A surface that mixes exposed hydrocarbon with charged groups poses a double problem: a binder must cover the nonpolar side chains without stranding the charges away from water. The target here, a stress-response A/B barrel domain-containing protein, presented such a surface, with leucines and tyrosines beside glutamates and an arginine. All structures and binding outcomes below were computed, and no experimental affinity data stand behind them.

Target sequence: MIRHLGGFKFKDETTPEQIRYCFSELRAMVGQLPGLLKIEHGPHKSDEGLDEGLEHVFCMTFDSFESRDAYLPHPIHMERVELFGLYLERAIVLDFEPTPECTAAL

Starting binder, a 70-residue minibinder: GSASSAARRARLERQLADLERAAERLVELYEKYRGKYPGEEAETGRESFERRLAFIRDEADVVRQELARQ

On the binder's first helix, Leu19 and Ala22 lay against target Leu86, Arg25 paired with Glu82, and Leu26, Leu29 and Tyr33 together covered target Glu79, Met78 and Pro75. The second helix offered Arg51 and Arg52 to target glutamates, Phe55 and Ile56 to nonpolar side chains, and Glu59 to hydrogen-bond donors. A script made each new design from the best so far, called the incumbent.

With R52D, predicted binding weakened sharply. Binder Arg52 had packed against target Glu25 and Glu79 and formed salt bridges with both, despite lying near the positive Arg80. Aspartate shortened the side chain and reversed its charge, and no reliable bound arrangement emerged. In this sequence, the binder apparently could not make up for the lost bridges.

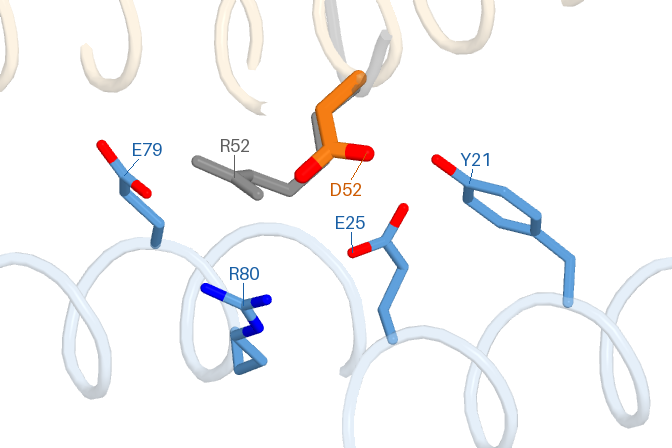
R52D laid onto the earlier pose, with the old side chain gray, the new one orange, and target Tyr21, Glu25, Glu79 and Arg80 blue. Here and below, any dashes link polar atoms that lie close in one sampled model; the discussion ignores those that don't recur across predictions.

Following R51F, modelled binding to the target was greatly reduced. Binder Arg51 had formed a salt bridge with target Glu25, also near Arg80. Phenylalanine removed that like-charge encounter but offered the glutamate no partner, which may explain why the binder's placement became uncertain.

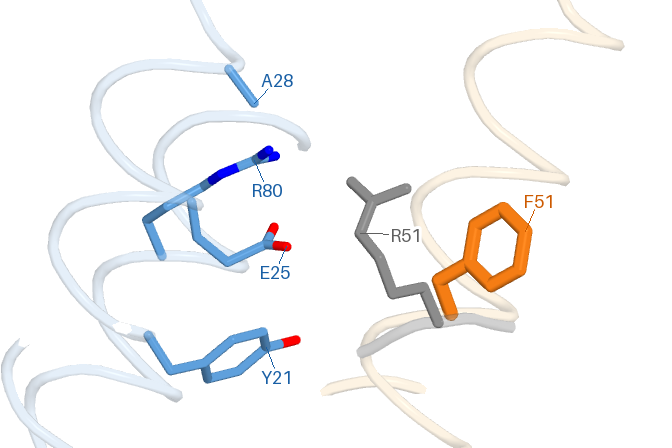
R51F beside target Tyr21, Glu25, Ala28 and Arg80.

The computed verdict on Y33N, T44A, F55R and E59S together was much worse binding. Binder Phe55 had nestled among target Tyr21, Leu83 and Tyr87, while Glu59 hydrogen-bonded to Gln18 and Tyr87. Binder Tyr33 had covered Pro75, and Thr44 had grazed Gln32. Putting a charge into the nonpolar patch was a plausible cost, but no single change could be blamed.

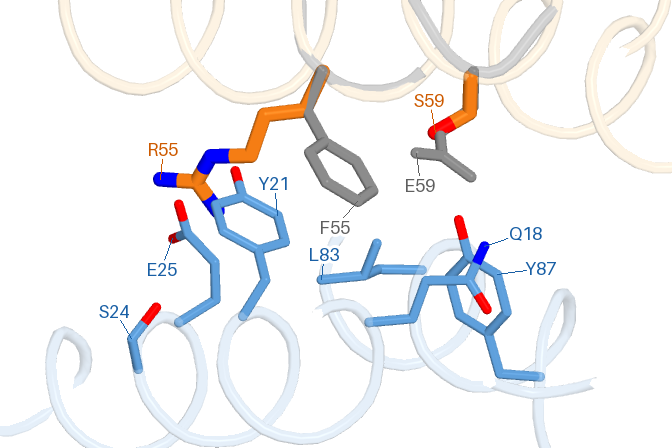
F55R and E59S laid onto the earlier pose, near target Gln18, Tyr21, Leu83 and Tyr87.

E41M was a large loss for predicted binding. Glu41, on the binder's second helix, had made no consistent contact with the target, yet the methionine variant could not be placed with confidence. The contacts did not explain this result.

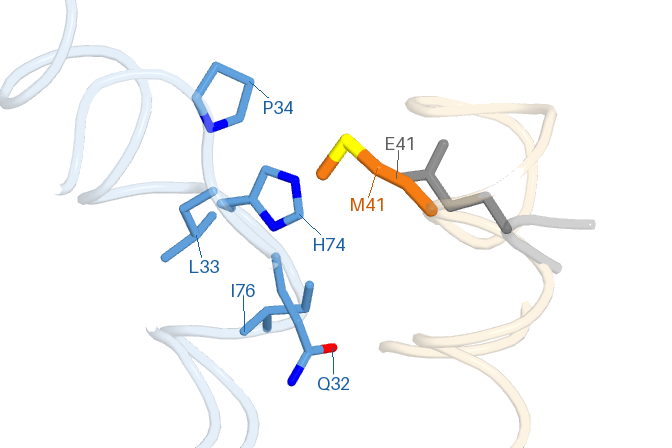
E41M with target Gln32, Leu33, Pro34, His74 and Ile76.

Introduced into the incumbent, F55M produced a steep loss in expected binding. No dependable complex remained to replace the packing of binder Phe55 against target Tyr21, Leu83 and Tyr87. Methionine is also hydrophobic, but it is flexible and lacks a flat face, which suggested that shape mattered in this patch as well as nonpolar character.

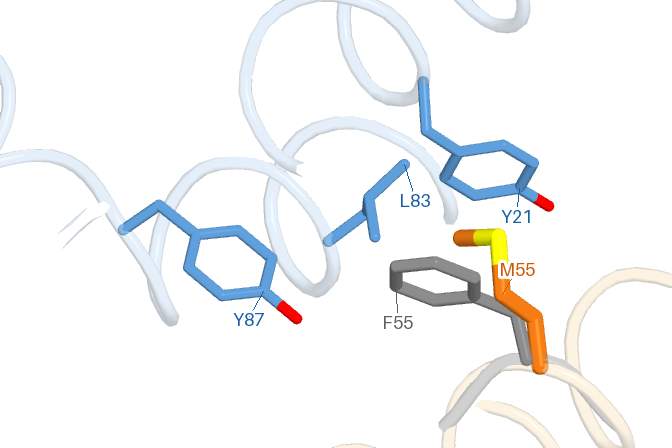
F55M laid onto the earlier pose, among target Tyr21, Leu83 and Tyr87.

When the binder underwent R52Y, its complex was predicted to form far less readily. Tyrosine kept bulk at position 52 but could not reproduce the salt bridges to target Glu25 and Glu79. As with aspartate, the starting sequence seemed unable to compensate, and the model found no clear binding mode.

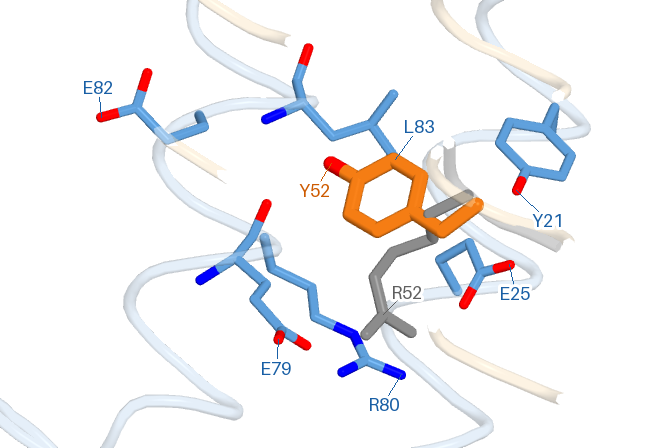
R52Y laid onto the earlier pose, near target Tyr21, Glu25, Glu79 and Arg80.

With Y33L, S48H, R52D and E59Q, computed binding fell steeply. The changes removed the binder's ring over target Pro75, enlarged a serine that had brushed target Arg80, gave up the Arg52 salt bridges, and neutralized the partner of target Gln18 and Tyr87. R52D alone had already been costly in this background, so little could be learned about the other three.

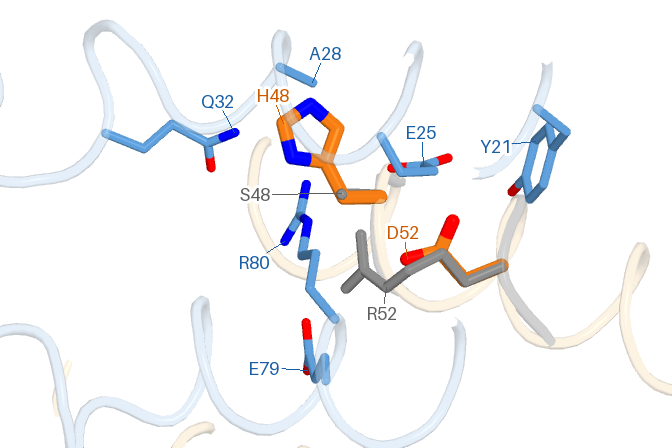
R52D and S48H laid onto the earlier pose, near target Glu25, Gln32, Glu79 and Arg80.

Following D18F, L29W, Y33F and F55Y, predicted binding was much reduced. Binder Asp18 had only skimmed target Lys11 and Leu86, whereas Leu29 had rested on Met78 and Glu79, Tyr33 on Pro75, and Phe55 in its nonpolar patch. Larger rings might have crowded the interface, or the new hydroxyl at 55 might have lacked a partner, but the design did not separate these possibilities.

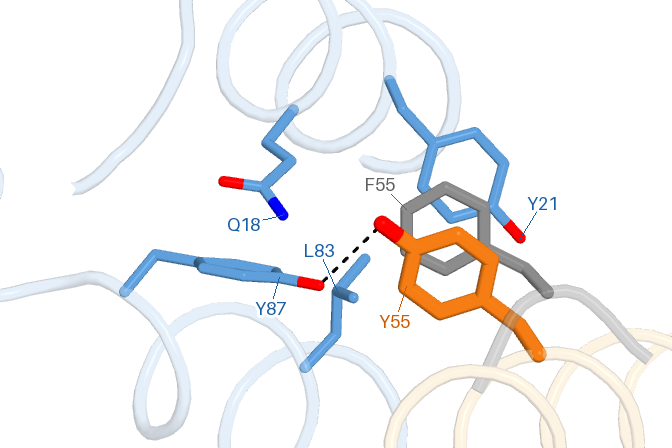
F55Y with target Gln18, Tyr21, Leu83 and Tyr87.

The modelled verdict on L19W was roughly steady binding. Binder Leu19 had lain against target Leu86, but Trp19 met Tyr21 instead, with the binder in a different pose. The similar outcome therefore did not show that tryptophan fitted the original site. The starting design remained the incumbent.

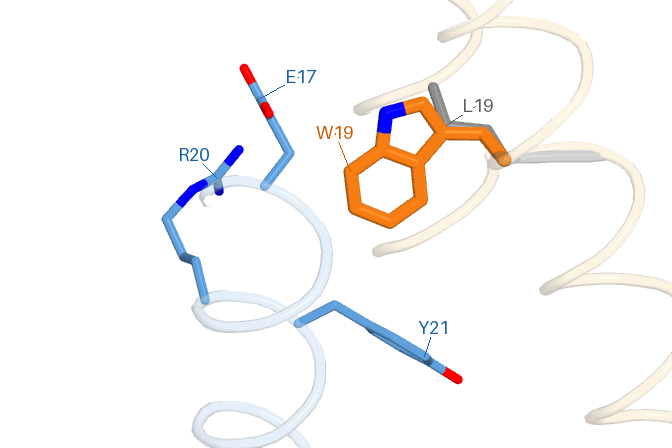
L19W, with the old binder laid onto the new pose, beside target Glu17, Arg20 and Tyr21.

D18Y was a heavy loss for computed binding. Asp18, on the binder's first helix, had made only glancing contact with target Lys11 and Leu86, too little to explain why the complex became so uncertain. Both designs with an aromatic ring here had fared badly, hinting that this edge position suited a small polar residue.

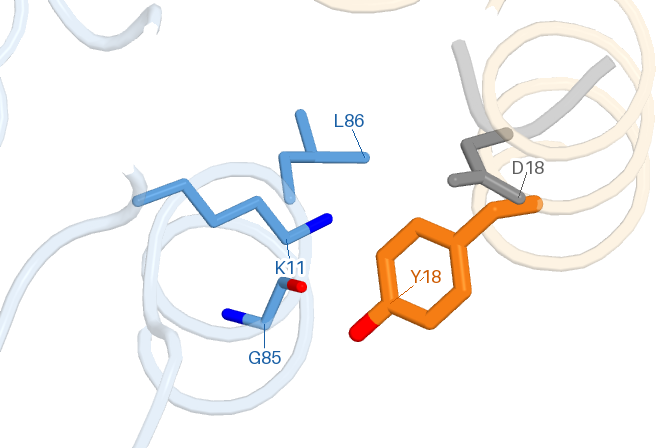
D18Y near target Lys11, Gly85 and Leu86.

Introduced into the incumbent, L29G produced a large loss in predicted binding. Binder Leu29 had packed against target Met78 and Glu79, and glycine left no side chain to do so. Glycine also tends to destabilize helices, so either lost packing or a looser first helix could have been responsible.

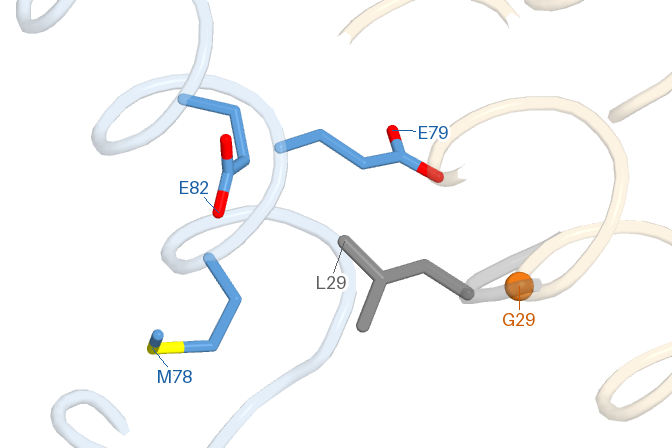
L29G opposite target Met78, Glu79 and Glu82.

When the binder underwent K32G, its complex was expected to form more readily. Neither lysine nor glycine at this first-helix position held a lasting contact with the target, so direct contacts did not account for the gain. An indirect effect on helix shape or charge was possible. The Gly32 design became the incumbent.

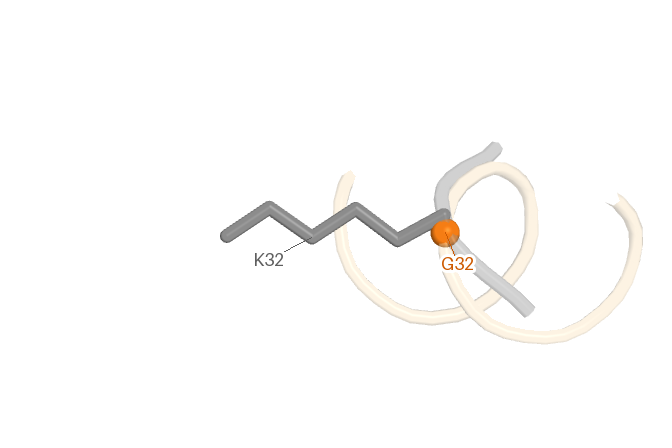
K32G, with no target residue close enough to be drawn.

With Y37V, R52Q, F55R and E59S, modelled binding weakened severely. Tyr37, in the binder's loop, had lightly touched target His74. The other changes removed the salt bridges to target Glu25 and Glu79, the ring against Tyr21, Leu83 and Tyr87, and the carboxylate bonded to Gln18 and Tyr87. F55R and E59S had now appeared in two poorly placed designs, although never in isolation.

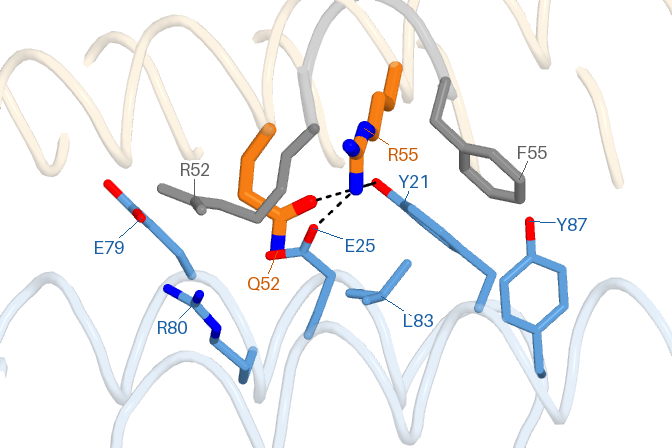
R52Q and F55R with target Tyr21, Glu25, Glu79, Arg80, Leu83 and Tyr87.

Following R52D, this time made on the Gly32 incumbent, predicted binding was enhanced. Binder Arg52 had packed against target Glu25 and Arg80 and formed salt bridges with Glu25 and Glu79. Asp52 instead hydrogen-bonded to target Tyr21 and packed against it and both glutamates, despite their like charge. Binder Ser48 gained hydrogen bonds to target Glu79 and Arg80, and binder Thr44 settled against Gln32, while Leu29 lost its contact with Glu79.

The shorter side chain may have let the second helix seat differently, with new hydrogen bonds outweighing the repulsion. The same change had been very costly alongside Lys32, so its value depended on a position that made no steady contact itself. Asp52 was carried forward with Gly32.

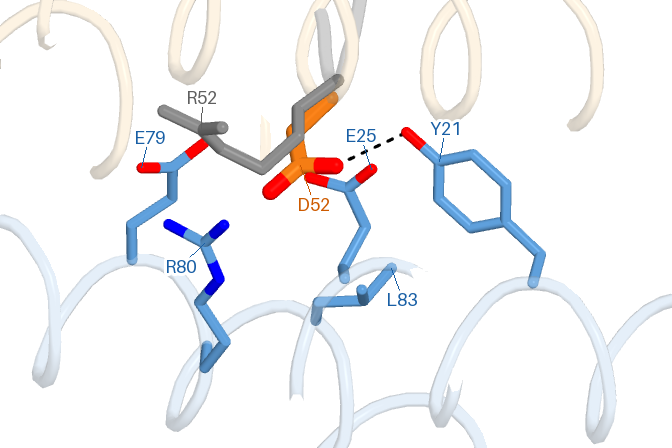
R52D among target Tyr21, Glu25, Glu79, Arg80 and Leu83.

The computed verdict on Y37L was worse binding. In the incumbent, binder Tyr37 packed against target His74, a contact that leucine did not keep. Binder Tyr33 also left His74, packing against and hydrogen-bonding to Glu79. That target glutamate regained contact with binder Leu29 but lost Leu26 and its bond to Ser48. The loop's ring thus seemed to help position neighbouring contacts, and Tyr37 was retained.

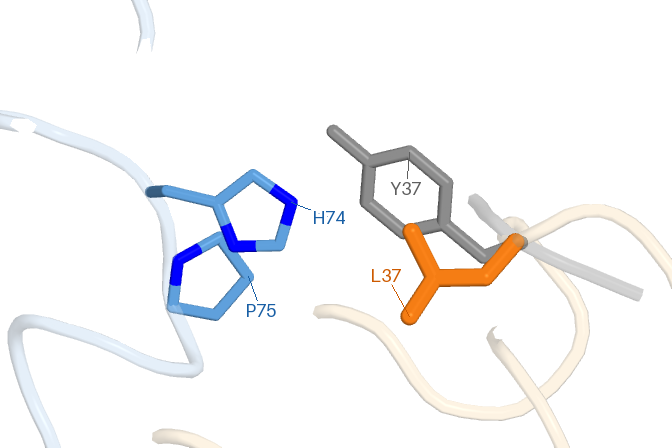
Y37L beside target His74 and Pro75.

The combination of G35L, K36T, T44I and D58H was a gain for predicted binding. Binder positions 35 and 36, ending the first helix, and 58, on the second, had no persistent target contact before or after. Ile44 packed against target Gln32 as threonine had, but offered more hydrocarbon. Binder Ser48 traded its hydrogen bond to Glu79 for one to Glu25, Asp52 gained a backbone hydrogen bond with Tyr21, and Phe49 stopped packing against Pro75 and Glu79. Better packing or altered helix geometry may have helped, but no single change could be credited. All four were kept.

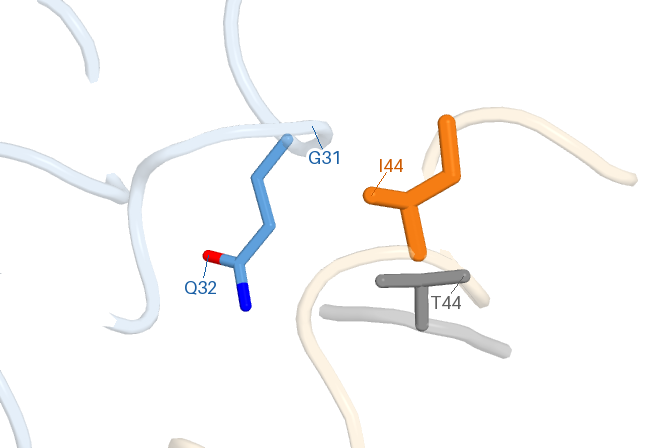
T44I with target Gly31 and Gln32.

That design was the best overall. It carried K32G, G35L, K36T, T44I, R52D and D58H, had a confidently modelled interface, and was predicted to bind far better than the start.

Final sequence: GSASSAARRARLERQLADLERAAERLVELYEGYRLTYPGEEAEIGRESFERDLAFIRHEADVVRQELARQ

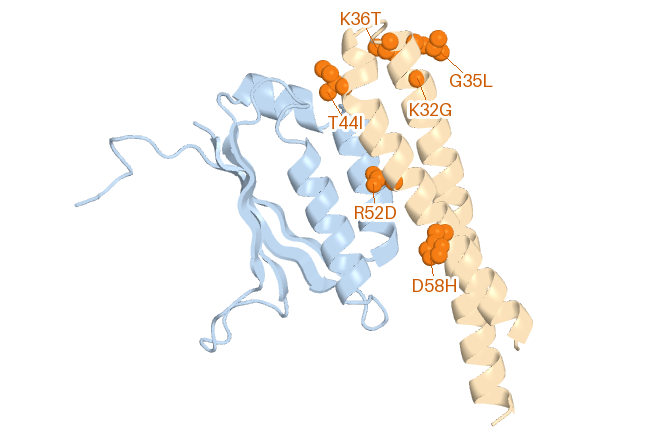
The whole final complex, with the target pale blue, the binder pale orange, and side chains that differ from the start as orange spheres.

For this target, the predictions favored phenylalanine at binder position 55 against target Tyr21, Leu83 and Tyr87, leucine at 29 against Met78 and Glu79, arginine at 51 paired with Glu25, and tyrosine at 37 near His74 and Pro75. The best design also kept nonpolar residues at 19, 22 and 56 around target Leu86, binder Arg25 and Leu26 against Glu82, Tyr33 over Pro75, and Glu59 bonded to Gln18 and Tyr87, although most of these were never changed alone. With glycine at 32, the predictions preferred aspartate at 52, bonded to target Tyr21 and accompanied by a hydrogen-bonding serine at 48.

They disfavored replacing the ring at 55, stripping the side chain from 29, placing aromatic residues at 18 or 51, and putting methionine at 41. Charge pairing alone was an incomplete guide at 52, where the preferred side chain depended on the rest of the binder.